# An antibody Fv against a Lawsonella HicB-like antitoxin

A tryptophan on a helix is the landmark of this site, which also spans neighbouring strands and loops. The target is a HicB-like antitoxin domain-containing protein from Lawsonella, and the binder is an antibody Fv. All structures and binding outcomes here come from prediction rather than experiment.

Target sequence: MHTINPIVTHGEQYWIVYVPEIGQYTQAKSMDDVAEQARDLAAVWLDIPMDDVEVGEVVTKPFSRVK

Starting design: VH: QVQLVQSGAEVKKPGASVKVSCKASGYTSKNVTINWVRQAPGQGLEWMGWILPYDGDTNYAQKVQGRVTMTADTSTSTAYMDLRSLRSDDTAVYYCARSYSGLVLGRVHGASVWGQGTTVTVSS VL: DIVMTQTPLSLSVTPGQPASISCKSSQSLLDSLGRTALYWYLQKPGQPPQLLIYEASNRFSGVPDRFSGSGSGTDFTLKISRVEAEDVGIYYCMQTLQSPPTFGQGTKVEIK

Numbering runs sequentially along each chain, not by an antibody scheme. Binder residues are marked heavy-chain or light-chain; all others, including that tryptophan, Trp45, are the target's. Each round mutates the template, the best design so far.

Round 1. Heavy-chain G102P replaces a CDR-H3 glycine that grazes Leu41. After the mutation, predicted affinity is about the same, and the template stays. Proline rests against Thr26, but contacts with Gln37 and Gln27 are lost elsewhere, perhaps cancelling the gain.

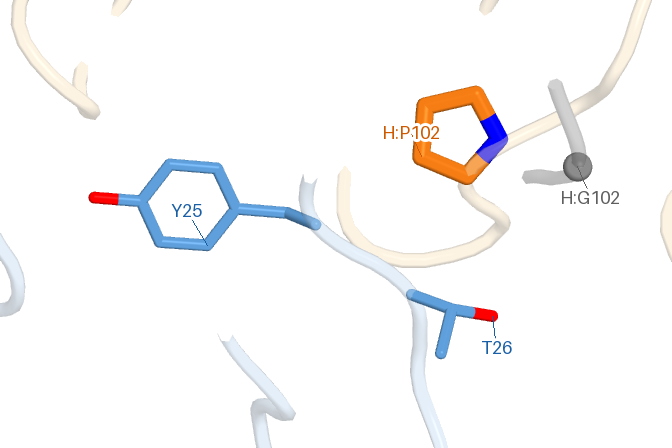
Heavy-chain G102P, with the old residue gray, the new one orange, and target Tyr25 and Thr26 blue. The close-ups each come from a single predicted structure, whose polar contacts are dashed; the text goes by what most predictions agree on, which may be fewer bonds.

Round 2. Heavy-chain Y100V replaces a CDR-H3 tyrosine lying against Gln24 and Trp45. It leaves the modelled hold on the target far tighter and enters the template. Valine meets Val44 and Trp45, and heavy-chain Ser101 gains a hydrogen bond to the Tyr25 backbone, although bonds to Gln37 and Gln27 disappear. The smaller side chain may let the loop settle closer.

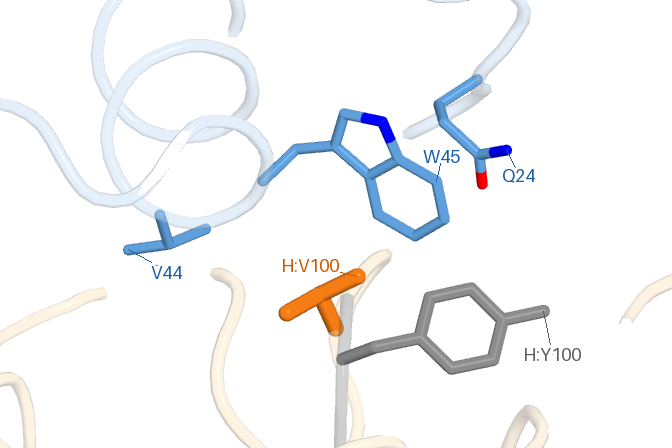
Heavy-chain Y100V with target Gln24, Val44 and Trp45.

Round 3. Heavy-chain N31A trims a CDR-H1 asparagine that touches Leu41 and hydrogen-bonds to Thr26, Asp40 and the Gln37 backbone. Predicted affinity is greatly improved, and the mutation is carried forward. Alanine fits against Asp40 and Leu41 while its backbone bonds to Thr26, Gln27 and Asp40; heavy-chain Tyr27 also gains contact with Asp40 and Met50. A methyl group probably leaves room for the main chain to do the polar work.

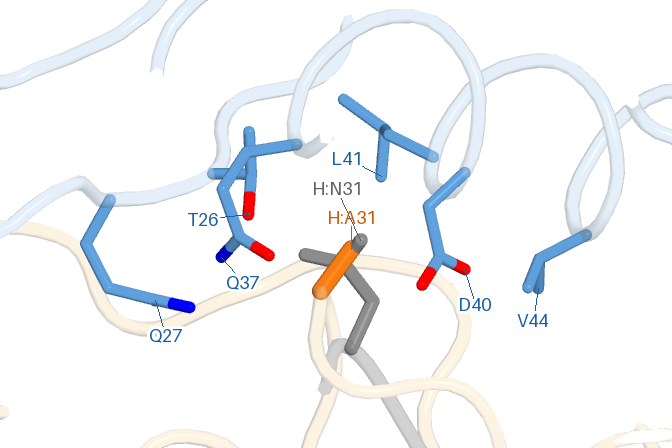
Heavy-chain N31A with target Thr26, Gln27, Gln37, Asp40 and Leu41.

Round 4. Heavy-chain V100I lengthens the valine beside Trp45 by one carbon. Under this mutation, computed affinity goes down sharply. Isoleucine still touches Trp45, and heavy-chain Lys30 gains a salt bridge to Glu36, but CDR-H1 backbone bonds to Gln37 and Gln27 are lost. The extra bulk may shift the whole fit.

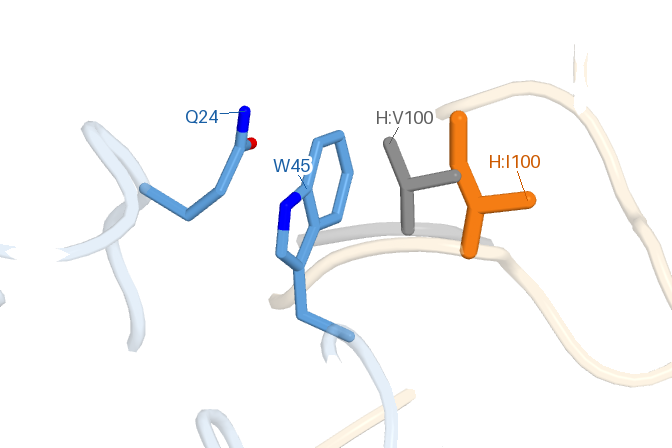
Heavy-chain V100I with target Gln24 and Trp45.

Round 5. Light-chain S32D puts a charge on a CDR-L1 position that brushes Val66. Swapped into the template, it scarcely alters predicted binding and is not kept. Aspartate forms a salt bridge with Arg65 and a backbone hydrogen bond with Val66. Near the target's possibly mobile chain end, these may only repay the cost of shedding water.

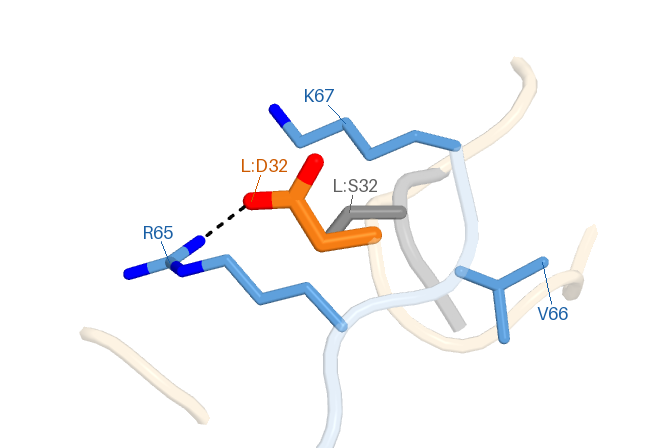
Light-chain S32D with target Arg65, Val66 and Lys67.

Round 6. Heavy-chain D55E extends a CDR-H2 aspartate that hydrogen-bonds to Tyr14 and forms a salt bridge with Lys29. The predicted outcome is a strongly destabilized complex. Glutamate finds no lasting partner, and heavy-chain Tyr54 loses contacts with Tyr14, Ala28 and the Lys29 backbone. Since the charge is conserved, length seems to be the problem.

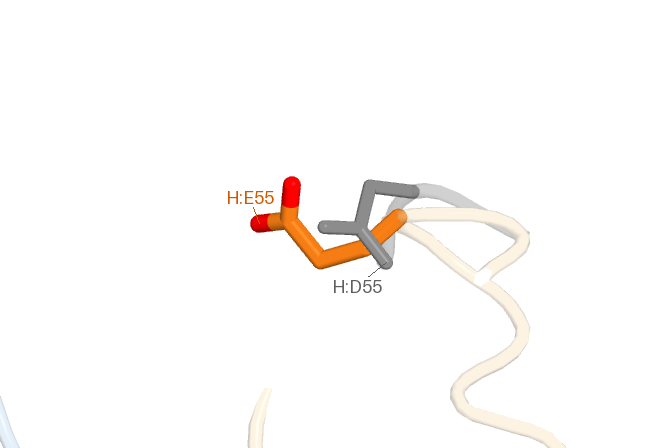
Heavy-chain D55E, with the old binder laid onto the new pose.

Round 7. Light-chain G34W replaces a CDR-L1 glycine in marginal contact with Lys67. After the mutation, expected affinity is much lower. Tryptophan makes no consistent contact with the target, and the contacts do not explain so large a loss.

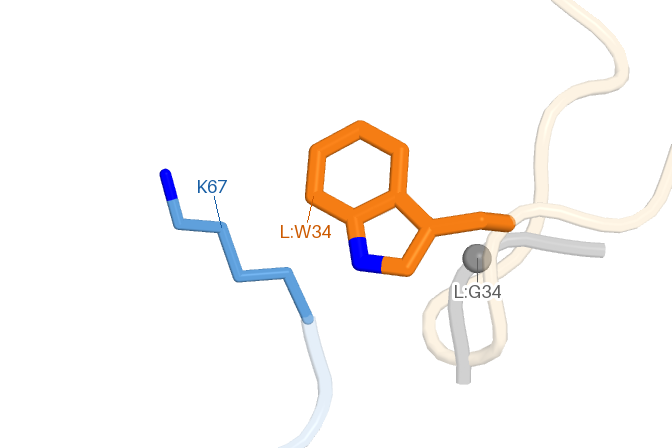
Light-chain G34W with target Lys67.

Round 8. Heavy-chain L52H exchanges a CDR-H2 leucine that leans on Gln27. It leaves the predicted hold far looser than the template's. Histidine does not engage the target, and despite new packing elsewhere on Val44 and Thr26, CDR-H1 backbone bonds to Gln37 and Gln27 vanish. A flat, polar ring seems a poor substitute for leucine's shape.

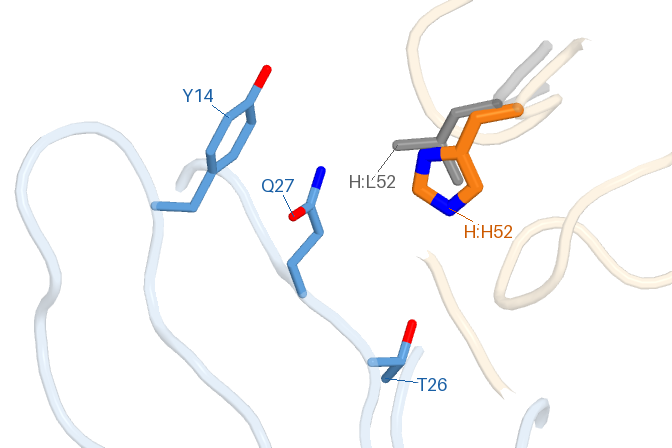
Heavy-chain L52H with target Tyr14, Thr26 and Gln27.

Round 9. Heavy-chain S101F replaces a CDR-H3 serine that hydrogen-bonds to Gln24 and the Tyr25 backbone. Computed affinity is greatly reduced. Phenylalanine still lies against Gln24 but makes neither bond, which suggests that this strand rewards a small hydrogen-bonding partner.

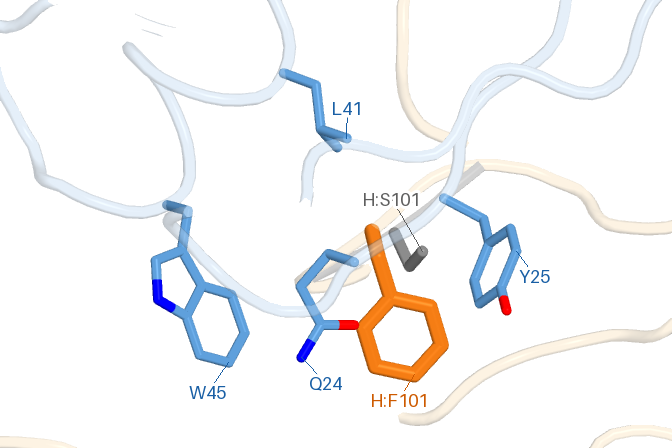
Heavy-chain S101F with target Gln24, Tyr25, Leu41 and Trp45.

Round 10. Light-chain S32T adds a methyl group to the serine that brushes Val66. Under this mutation, predicted affinity holds roughly steady, and serine stays. Threonine only skims Arg65. As with aspartate, this peripheral position appears to matter little.

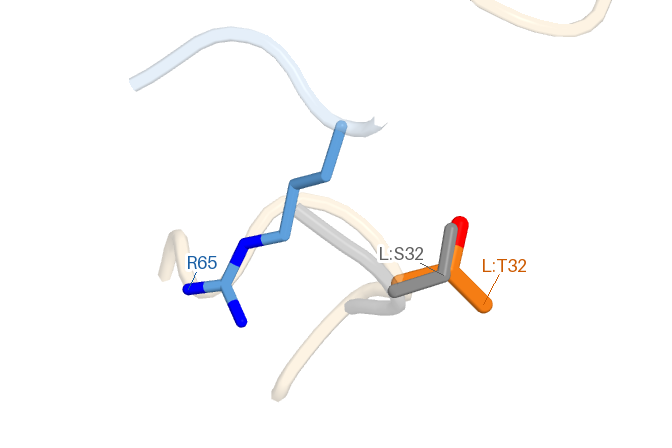
Light-chain S32T with target Arg65.

Round 11. Light-chain L33D replaces a CDR-L1 leucine resting on Tyr25. Swapped into the template, it impairs modelled binding. Aspartate hydrogen-bonds to Tyr25, while heavy-chain Lys30 loses its backbone bond to Gln37. The new polar contact probably does not repay the loss of nonpolar cover on the ring.

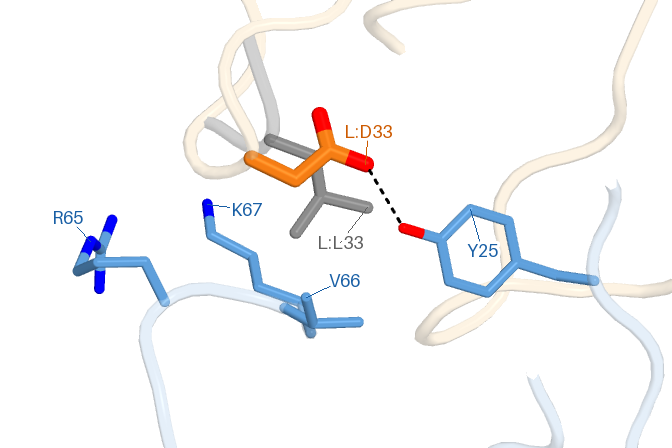
Light-chain L33D with target Tyr25, Arg65, Val66 and Lys67.

Round 12. Heavy-chain R98S shortens an arginine at the base of CDR-H3 that lies against Val44. The computed outcome is a greatly destabilized complex. No reliable binding arrangement emerges, so contacts cannot supply a reason.

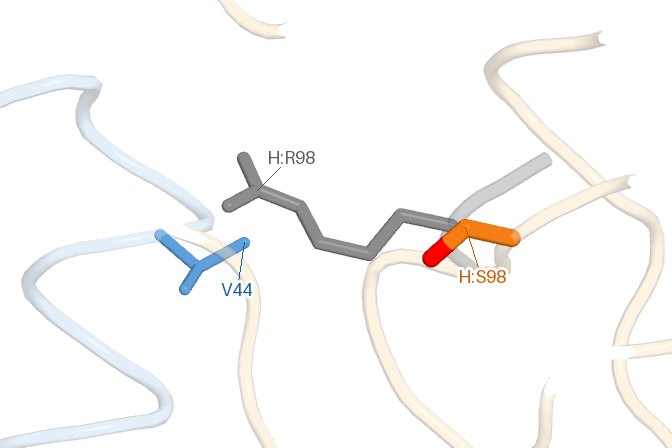
Heavy-chain R98S with target Val44.

Round 13. Heavy-chain A31K enlarges the alanine tucked against Asp40 and Leu41, whose backbone bonds to Thr26, Gln27 and Asp40. After the mutation, predicted affinity is far lower. The binder's placement becomes uncertain, but alanine's advantage over both lysine and asparagine suggests that space here is tight.

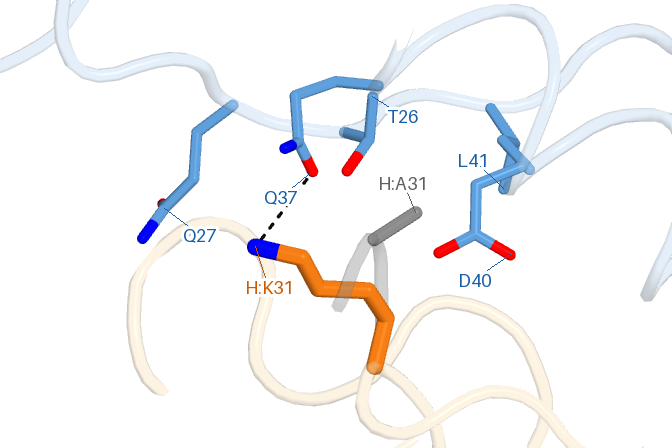
Heavy-chain A31K with target Thr26, Gln27, Gln37, Asp40 and Leu41.

Round 14. Heavy-chain S29P replaces a CDR-H1 serine hydrogen-bonded to Asp40. It leaves the expected hold looser. Proline touches Val44 instead, and the backbone bond from heavy-chain Lys30 to Gln37 goes. Both the missing hydroxyl and the stiffer loop may contribute.

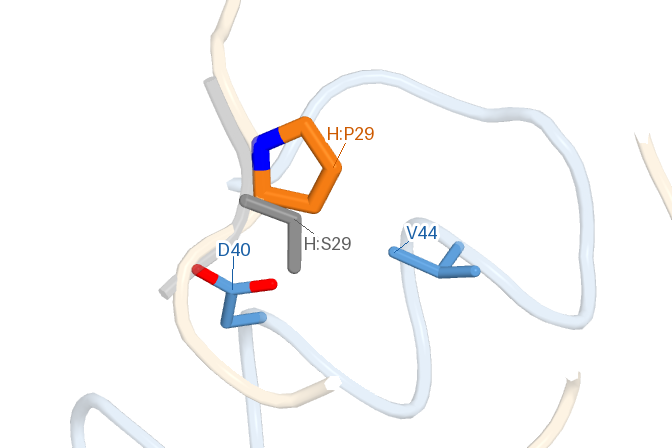
Heavy-chain S29P with target Asp40 and Val44.

Round 15. Heavy-chain R98L trades the arginine beside Val44 for a nonpolar residue. Predicted affinity is sharply reduced. Leucine hardly reaches Val44, and although other residues gain packing, CDR-H1 backbone bonds to Gln37 and Gln27 are lost. Taken with the serine result, this suggests that arginine's length or charge supports the loop arrangement.

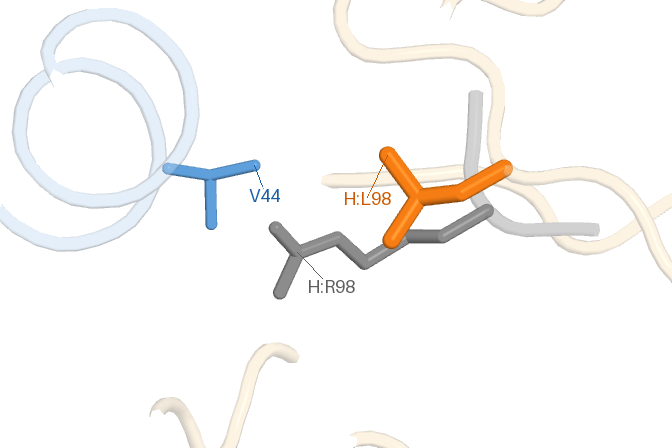
Heavy-chain R98L with target Val44.

Round 16. Heavy-chain L52N puts an amide in place of the leucine on Gln27. Under this mutation, modelled affinity goes down steeply. Asparagine only grazes Gln27, heavy-chain Ala31 loses its bond to that residue, and heavy-chain Asp55 no longer presses on Tyr14. Like histidine, it probably lacks the nonpolar surface that steadies Gln27.

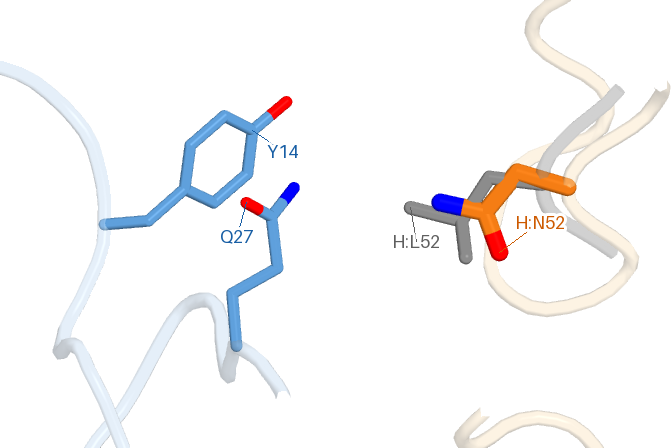
Heavy-chain L52N with target Tyr14 and Gln27.

Round 17. Heavy-chain S99W replaces a CDR-H3 serine in faint contact with Val44. Swapped into the template, it severely impairs predicted binding. The binder cannot be placed with confidence, so crowding of the loop by the large ring is only a conjecture.

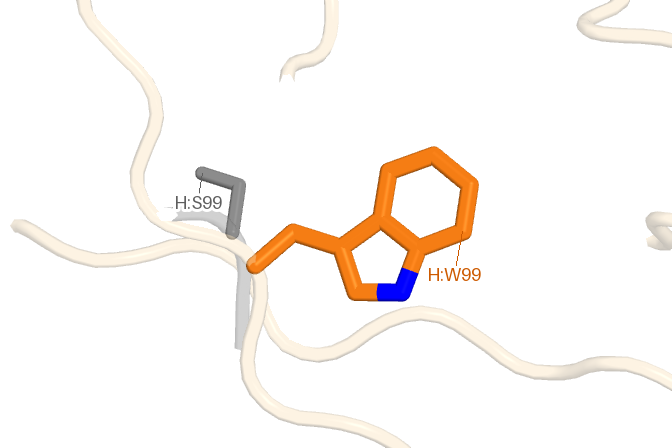
Close-up of heavy-chain S99W.

The best design carries heavy-chain Y100V and N31A. It is predicted to bind far better than the starting design, through a confidently modelled interface.

Final design: VH: QVQLVQSGAEVKKPGASVKVSCKASGYTSKAVTINWVRQAPGQGLEWMGWILPYDGDTNYAQKVQGRVTMTADTSTSTAYMDLRSLRSDDTAVYYCARSVSGLVLGRVHGASVWGQGTTVTVSS VL: DIVMTQTPLSLSVTPGQPASISCKSSQSLLDSLGRTALYWYLQKPGQPPQLLIYEASNRFSGVPDRFSGSGSGTDFTLKISRVEAEDVGIYYCMQTLQSPPTFGQGTKVEIK

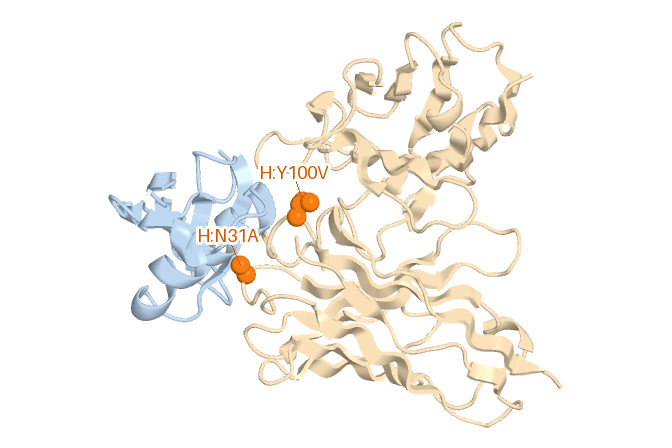
The final complex, with the target pale blue, the binder pale orange, and side chains that differ from the start as orange spheres.

The predictions favor compact side chains facing the target helix from Asp40 to Trp45: alanine at heavy-chain 31 and valine at heavy-chain 100. Around them, they favor short polar partners, with heavy-chain Ser29 for Asp40, heavy-chain Ser101 for Gln24 and Tyr25, and heavy-chain Asp55 for Tyr14 and Lys29. Leucine suits heavy-chain 52, against Gln27, and light-chain 33, against Tyr25, while heavy-chain 98 does best as arginine. Light-chain 32 tolerates both substitutions tried.

They disfavor added bulk at heavy-chain 31, 55 and 99 to 101, tryptophan at light-chain 34, proline at heavy-chain 29, and polar replacements for either leucine. In these models, a close fit that preserves the CDR-H1 backbone hydrogen bonds appears to be worth more than extra contacts at the rim.